Scientist: Which surface of the Spirosoma transcription-repair coupling factor does this nanobody cover?

Colleague: A helical stretch and the neighboring strand. Everything said here about structures and binding is computed, not measured.

Scientist: Numbering runs sequentially along each chain, without antibody conventions.

The target, possibly a single domain, is: MFVHTVFFWLRHPESQDDHQALRAGLEGLKSITDITTAYVGTPAETRRPVIDHSYDFALTLVFADKAAHDAYQVHPGHLAFVDKCSHLWERVQIYDAVS

The starting nanobody is: QVQLQESGGGTVQPGGSLKLSCSAAPERGVEIAAMGWFRQAPGQEREFVAGILWDTGSTYYADSVKGRFTISRDNAMNAVYLQMNSVKAEDTAVYYCAALVYITTADRPLIYLYWGQGTQVTVSS

Predicted structure:
């Protein structure tokens, strides 16, 4: 398993339109066939000192292997998502894990 | 934060061949993750043609060009190429180079897609 986890910080976190636009873009990624499992989320209502709740969206994508992840990275759906949505974020943090 | 320069466009007869080139000049702290080609015909939306992942060379093609077009890269020159073979009238379009990049010079890393200015390909019968 290859797990690709991405956290997004919006340039304008108070903008409802930007929030809705990024959500729509992230939900659109779920249709990409290389992805085994996909989750789109926002920070949970948890407040322990070790919890970072400063991001606006979390994306979790599970792939069968690194090859499936690599195919996703160049997939037209992913490139279209970046094209449509990259103006919305000011920060992106990625964590890739294998199991 | 990356400049893209396309070249190689022009007029070609149906069944002919043409090779497009795109060089990238990333600024400091900008790393290329992938490059690709899109095209836009008059009155049409811009459509994906081909993409290549920068570190592995993994490729992906639109169904309409599979078997006819080949994308390749030169990591040392920061360049991507599109070899167009067996061209058809429907391949007539402005071809745009695109680069997916990571920007790492700030405290806040970013992902962004940059576009070239486009190069015209005309398939005339």
């Amino acid at each position: 398993m290859f797990v690709h986890t991405v956290f997004f910080w919006l340039r304008h976190p108070e903008s409802q339109d930007d929030h809705q636009a990024l959500r729509a873009g992230l939900e659109g990624l779920k249709s990409i066939t290389d992805i085994t499992t996909a989750y789109v989320g926002t920070p949970a209502e948890t407040r322990r000192p070790v919890i970072d709740h400063s991001y606006d969206f979390a994306l979790t994508l599970v792939f069968a292997d690194k090859a499936a992840h690599d195919a996703y990275q160049v997939h037209p759906g992913h490139l279209a998502f970046v094209d449509k949505c990259s103006h919305l974020w000011e920060r992106v943090q990625i964590y890739d894990a294998v199991s | 934060q990356v400049q893209l320069q396309e070249s190689g466009g022009g007029t070609v007869q149906p069944g002919g061949s043409l090779k497009l080139s795109c060089s990238a000049a990333p600024e400091r702290g900008v790393e290329i993750a992938a490059m690709g080609w899109f095209r836009q015909a008059p009155g049409q939306e811009r459509e994906f043609v081909a993409g290549i992942l920068w570190d592995t060379g993994s490729t992906y093609y639109a169904d309409s060009v599979k078997g006819r077009f080949t994308i390749s890269r030169d990591n040392a020159m920061n360049a991507v190429y599109l070899q167009m073979n067996s061209v058809k009238a429907e391949d007539t379009a402005v071809y745009y180079c695109a680069a997916l990049v990571y920007i790492t010079t700030a405290d806040r890393p970013l992902i962004y897609l940059y576009w070239g200015q486009g190069t015209q390909v005309t398939v005339s019968s």

Is binding diminished in a mutant with Thr56 to His and Tyr60 to Leu, both in CDR2?

Colleague: No, predicted binding is undiminished, and the parent, our best design so far, stays. His56 hydrogen-bonds to target Lys66, which threonine only grazed. Leu60 keeps target Val74 and His75 but loses Pro76, so gain and loss may cancel.

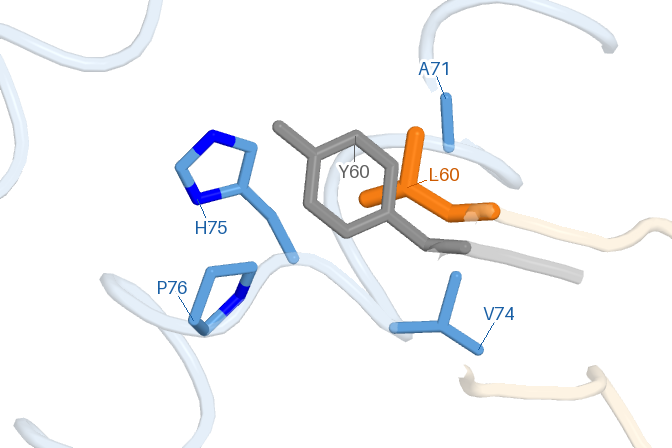
Tyr60 to Leu near target Val74, His75 and Pro76, with the old side chain gray, the new orange and target residues blue. Here and below, any dashes link polar atoms that lie close in one sampled model; the discussion ignores those that don't recur across predictions.

Scientist: Suppose someone swaps Pro109 to Phe in CDR3. Is that an upgrade?

Colleague: Yes, a predicted upgrade, and it becomes the parent. Either residue hydrogen-bonds backbone to backbone with target Val92. Binder Tyr60 gains a hydrogen bond to target His75, while some CDR3 packing disappears. Perhaps removing proline's constraint suits pairing with the strand.

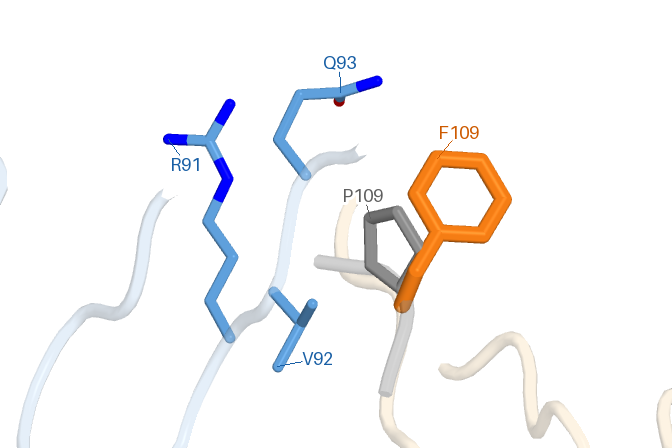
Pro109 to Phe beside target Arg91, Val92 and Gln93.

Scientist: Relative to that parent, does Leu53 to Lys in CDR2 bind tighter or looser?

Colleague: Neither; modelled affinity matches the parent, which stays. Leucine rests against target Asp70 and Val74. Lysine trades Val74 for Gln73 and forms a salt bridge with Asp70, but nearby target Lys66 may repel it.

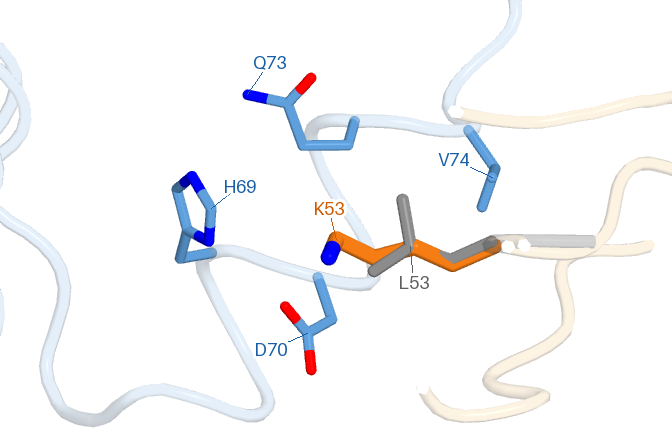
Leu53 to Lys near target Asp70, Gln73 and Val74.

Scientist: Does Gly51 to Pro in CDR2, with Tyr112 to Ser in CDR3, enhance binding?

Colleague: No, predicted binding is unaltered, so neither is kept. Pro51 presses against target Val74 and Leu79, where glycine only brushed Val74. Serine gives up tyrosine's packing against target Ser86, and binder Phe48 and Tyr60 also lose contacts, possibly offsetting the gain.

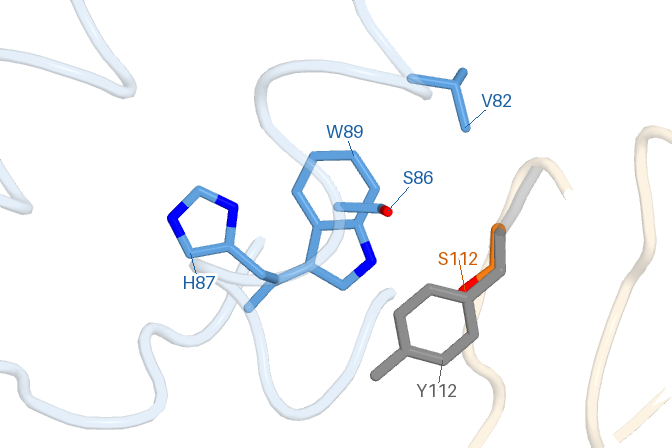
Tyr112 to Ser near target Val82 and Ser86.

Scientist: Which way does affinity move with Leu110 to Lys in CDR3?

Colleague: Nowhere in the predictions, so the parent stands. Both side chains lie against target Glu90. Lysine adds a salt bridge there, but binder Arg108 loses its own, and lysine approaches the positive target Arg11. That looks like an exchange of partners without profit.

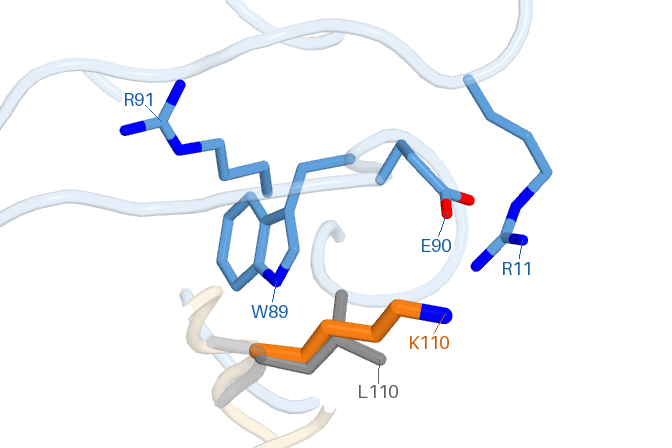
Leu110 to Lys near target Arg11 and Glu90.

Scientist: Rate Tyr60 to Trp, back in CDR2, as positive, negative or null.

Colleague: Negative, by prediction, and it is dropped. Tyrosine covers target Val74, His75 and Pro76 and hydrogen-bonds to His75. Tryptophan holds only Val74 and newly reaches Ala71. Since the smaller leucine is tolerated in the earlier pair, bulk may be the problem.

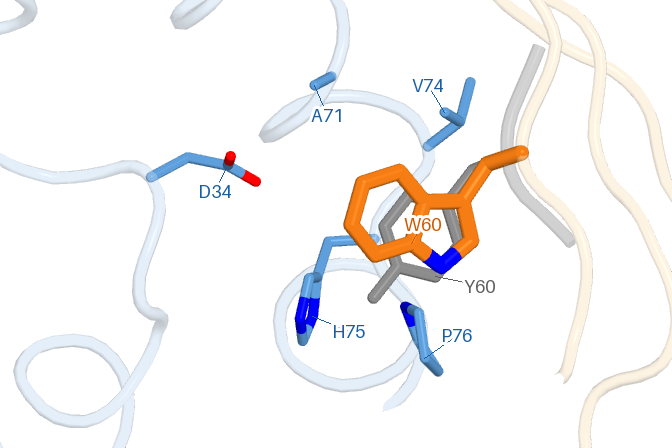
Tyr60 to Trp near target Ala71, Val74, His75 and Pro76.

Scientist: Is binding diminished by Arg108 to Lys in CDR3?

Colleague: No, computed binding holds steady, and arginine stays. Both form a salt bridge with target Glu90 and lean on Arg91, so either long, positive side chain seems to serve.

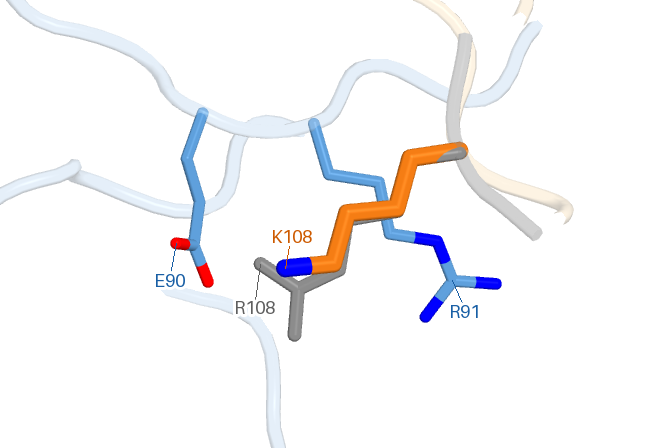
Arg108 to Lys beside target Glu90 and Arg91.

Scientist: Would Val30 to Thr in CDR1, with Tyr112 to Lys in CDR3, be an upgrade?

Colleague: No, a predicted downgrade, so both are discarded. Neither residue at binder position 30 touches the target consistently, and Lys112 only skims target Val82 and Ser86, losing tyrosine's packing. Serine loses that too in a neutral pair, so the contacts don't settle the cause.

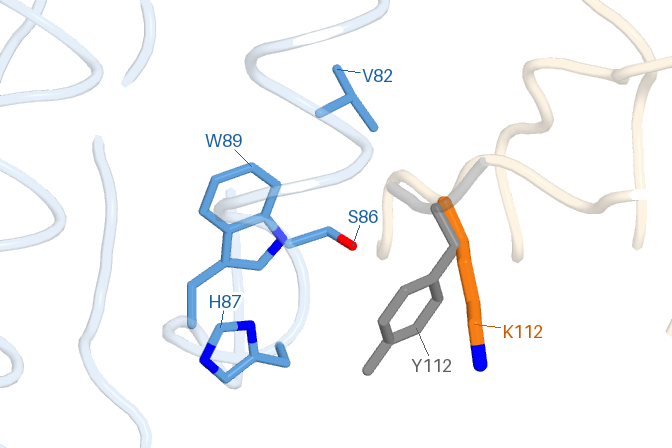
Tyr112 to Lys near target Val82 and Ser86.

Scientist: Is the CDR3 mutant Ile111 to Tyr a tighter or looser binder?

Colleague: Looser, as modelled, so isoleucine remains. It nestles against target Val82 and Val92 and hydrogen-bonds through its backbone to Trp89. Tyrosine keeps that bond and Val82, adds packing on His78 and Trp89, and hydrogen-bonds to Gln73 and His78, yet loses Val92. A compact hydrophobic fit apparently matters more than extra polar contacts.

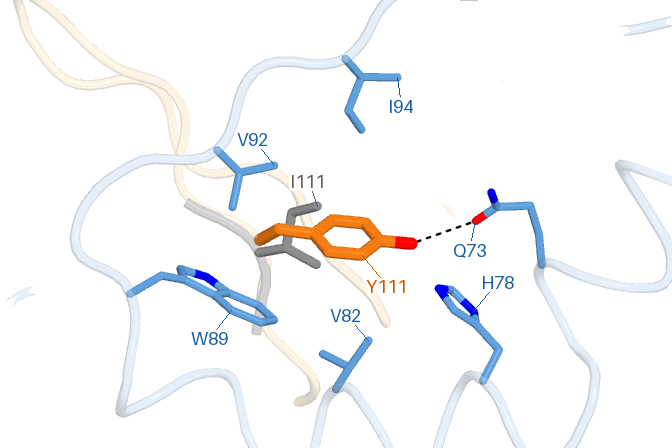
Ile111 to Tyr among target Gln73, His78, Val82, Trp89 and Val92.

Scientist: Does Leu110 to Tyr, next door, enhance binding?

Colleague: No, it reduces predicted binding and is set aside. Tyrosine lies against target Glu90 as leucine does and adds a hydrogen bond to its backbone. The contacts don't explain the loss, though a rigid ring may fit less easily than leucine or lysine.

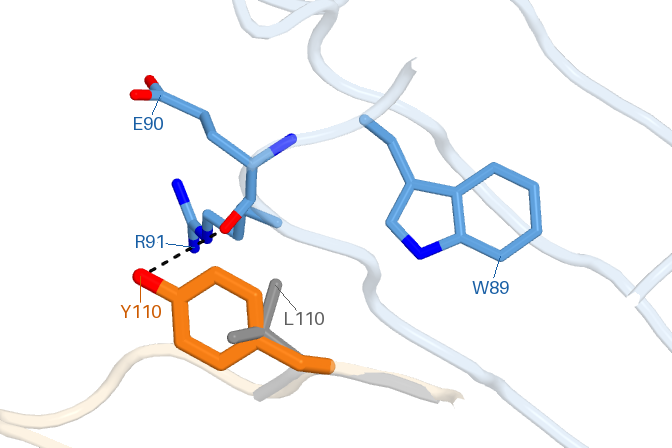
Leu110 to Tyr beside target Trp89, Glu90 and Arg91.

Scientist: Where does affinity go with Asp107 to Gly in CDR3?

Colleague: Upward, in the predictions, and this becomes the parent. Neither residue makes a lasting target contact, so the effect is presumably indirect. Glycine might ease the loop's turn, or shedding the negative charge might help.

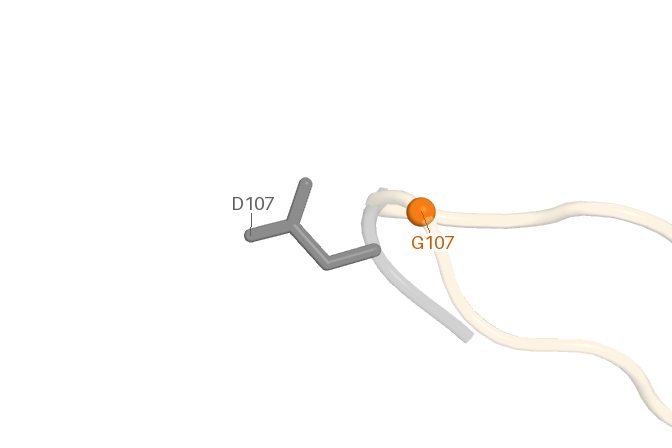
Asp107 to Gly, with no target residue close enough to draw.

Scientist: Positive, negative or null for Ala34 to Val in CDR1, with Thr105 to Ile in CDR3?

Colleague: Positive, by prediction, and both are carried forward. Alanine hardly reaches target Val74, whereas valine meets both Val74 and Leu79, contacts that binder Leu53 and Leu113 respectively give up. Binder position 105 has no persistent contact either way. Filling that hydrophobic patch is plausible, but neither change is isolated.

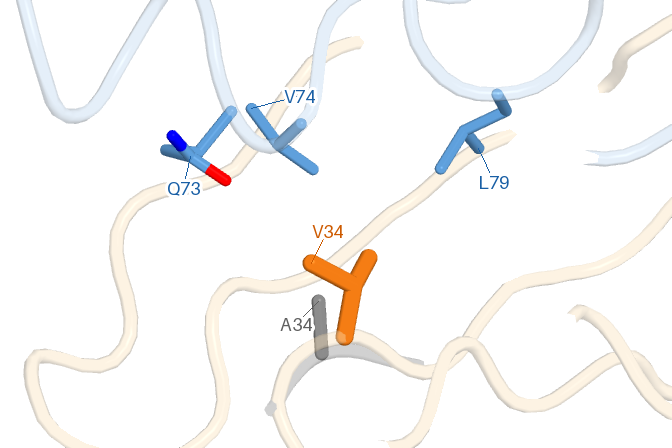
Ala34 to Val near target Val74 and Leu79.

Scientist: Is binding diminished by Arg108 to Asp in CDR3?

Colleague: Yes, predicted binding is diminished, so arginine stays. In this parent, it has no bridge to target Glu90 and lies against the like-charged Arg91. Aspartate turns that into a salt bridge, and binder Leu53 regains target Val74, so the contacts don't account for the drop. Given lysine's tolerance, length or positive charge may matter.

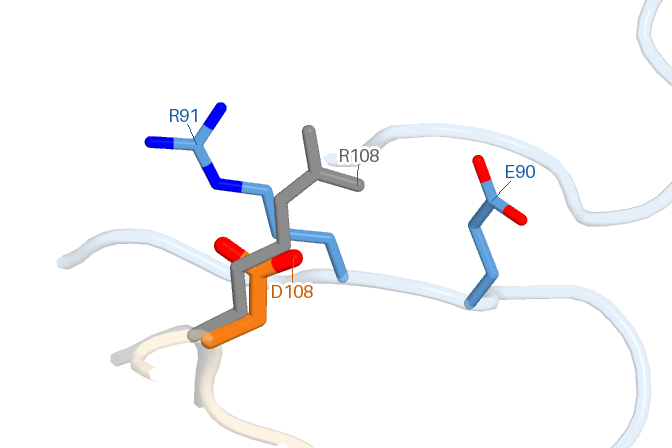
Arg108 to Asp beside target Glu90 and Arg91.

Scientist: Suppose we swap Thr56 to Ser in CDR2. An upgrade?

Colleague: No, the predictions make it more of a wash, and the parent stays. Threonine grazes target Lys66 and Asp70, serine only Asp70, so the lost methyl probably contributes little.

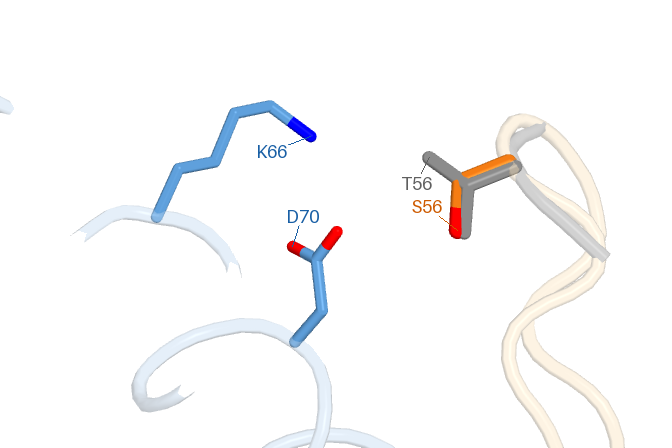
Thr56 to Ser near target Lys66 and Asp70.

Scientist: Is Tyr112 to Lys, alone this time, tighter or looser?

Colleague: Neither; expected affinity matches the parent, which is retained. Tyrosine's packing on target Ser86 again gives way to faint contact with Val82 and Ser86. This casts suspicion on Val30 to Thr in the earlier pair, although the parent differs now.

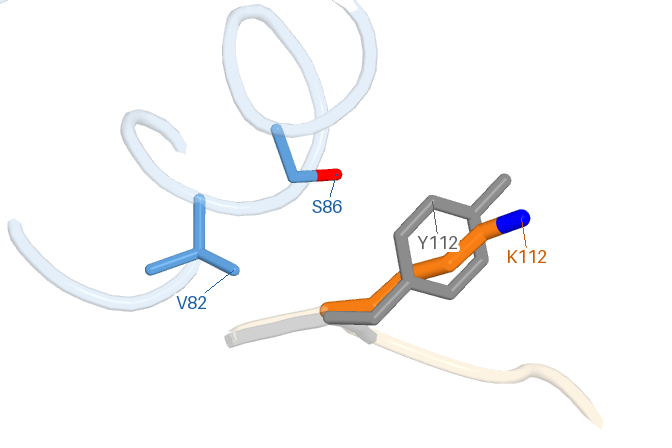
Tyr112 to Lys near target Val82 and Ser86.

Scientist: Does Ala33 to Val in CDR1, with Tyr112 to Lys, enhance binding?

Colleague: No, modelled binding is unaltered, and neither is kept. Val33 just reaches target Gln73, where alanine has no stable contact, and Lys112 again loosens the hold on Ser86. Binder Tyr102 picks up target Ile94. These shifts seem peripheral.

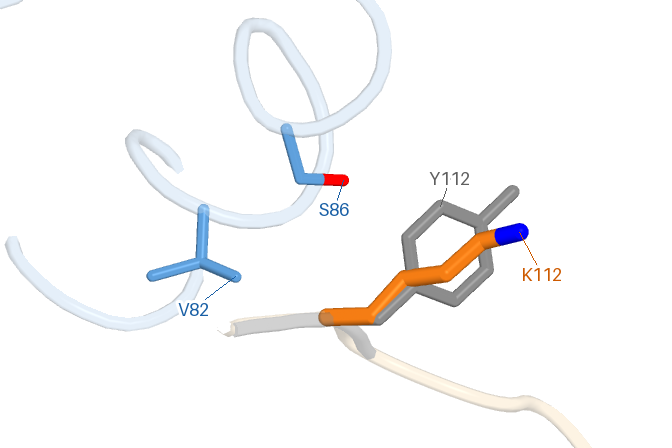
Tyr112 to Lys, from the paired mutant, near target Val82 and Ser86.

Scientist: Which design is best overall?

Colleague: The one carrying Ala34 to Val, Thr105 to Ile, Asp107 to Gly and Pro109 to Phe. It is predicted to bind far better than the start, with a confidently modelled interface.

Its sequence is: QVQLQESGGGTVQPGGSLKLSCSAAPERGVEIAVMGWFRQAPGQEREFVAGILWDTGSTYYADSVKGRFTISRDNAMNAVYLQMNSVKAEDTAVYYCAALVYITIAGRFLIYLYWGQGTQVTVSS

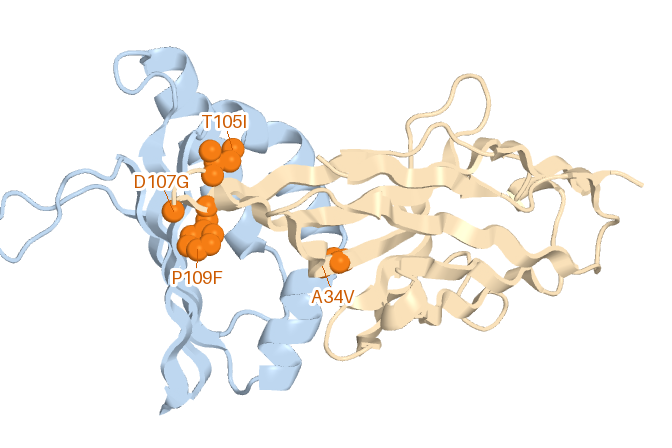
The whole final complex, target pale blue and binder pale orange, with side chains that differ from the start as orange spheres.

Scientist: What does this target want from a binder?

Colleague: The predictions favor hydrophobic cover over target Val74, Pro76, Leu79 and Val82, supplied by binder Val34, Tyr60, Leu100 and the framework's Phe38 and Phe48. Framework Trp115 hydrogen-bonds to target Asp83. Along the strand, they favor binder Phe109 pairing its backbone with target Val92, glycine at binder position 107, a long positive side chain at 108, leucine or lysine at 110, and compact isoleucine at 111. Binder positions 53, 56 and 112 appear more forgiving.

They disfavor tryptophan at binder position 60, tyrosine at 110 or 111, and aspartate at 108. An added hydrogen bond or salt bridge does not by itself predict tighter binding here.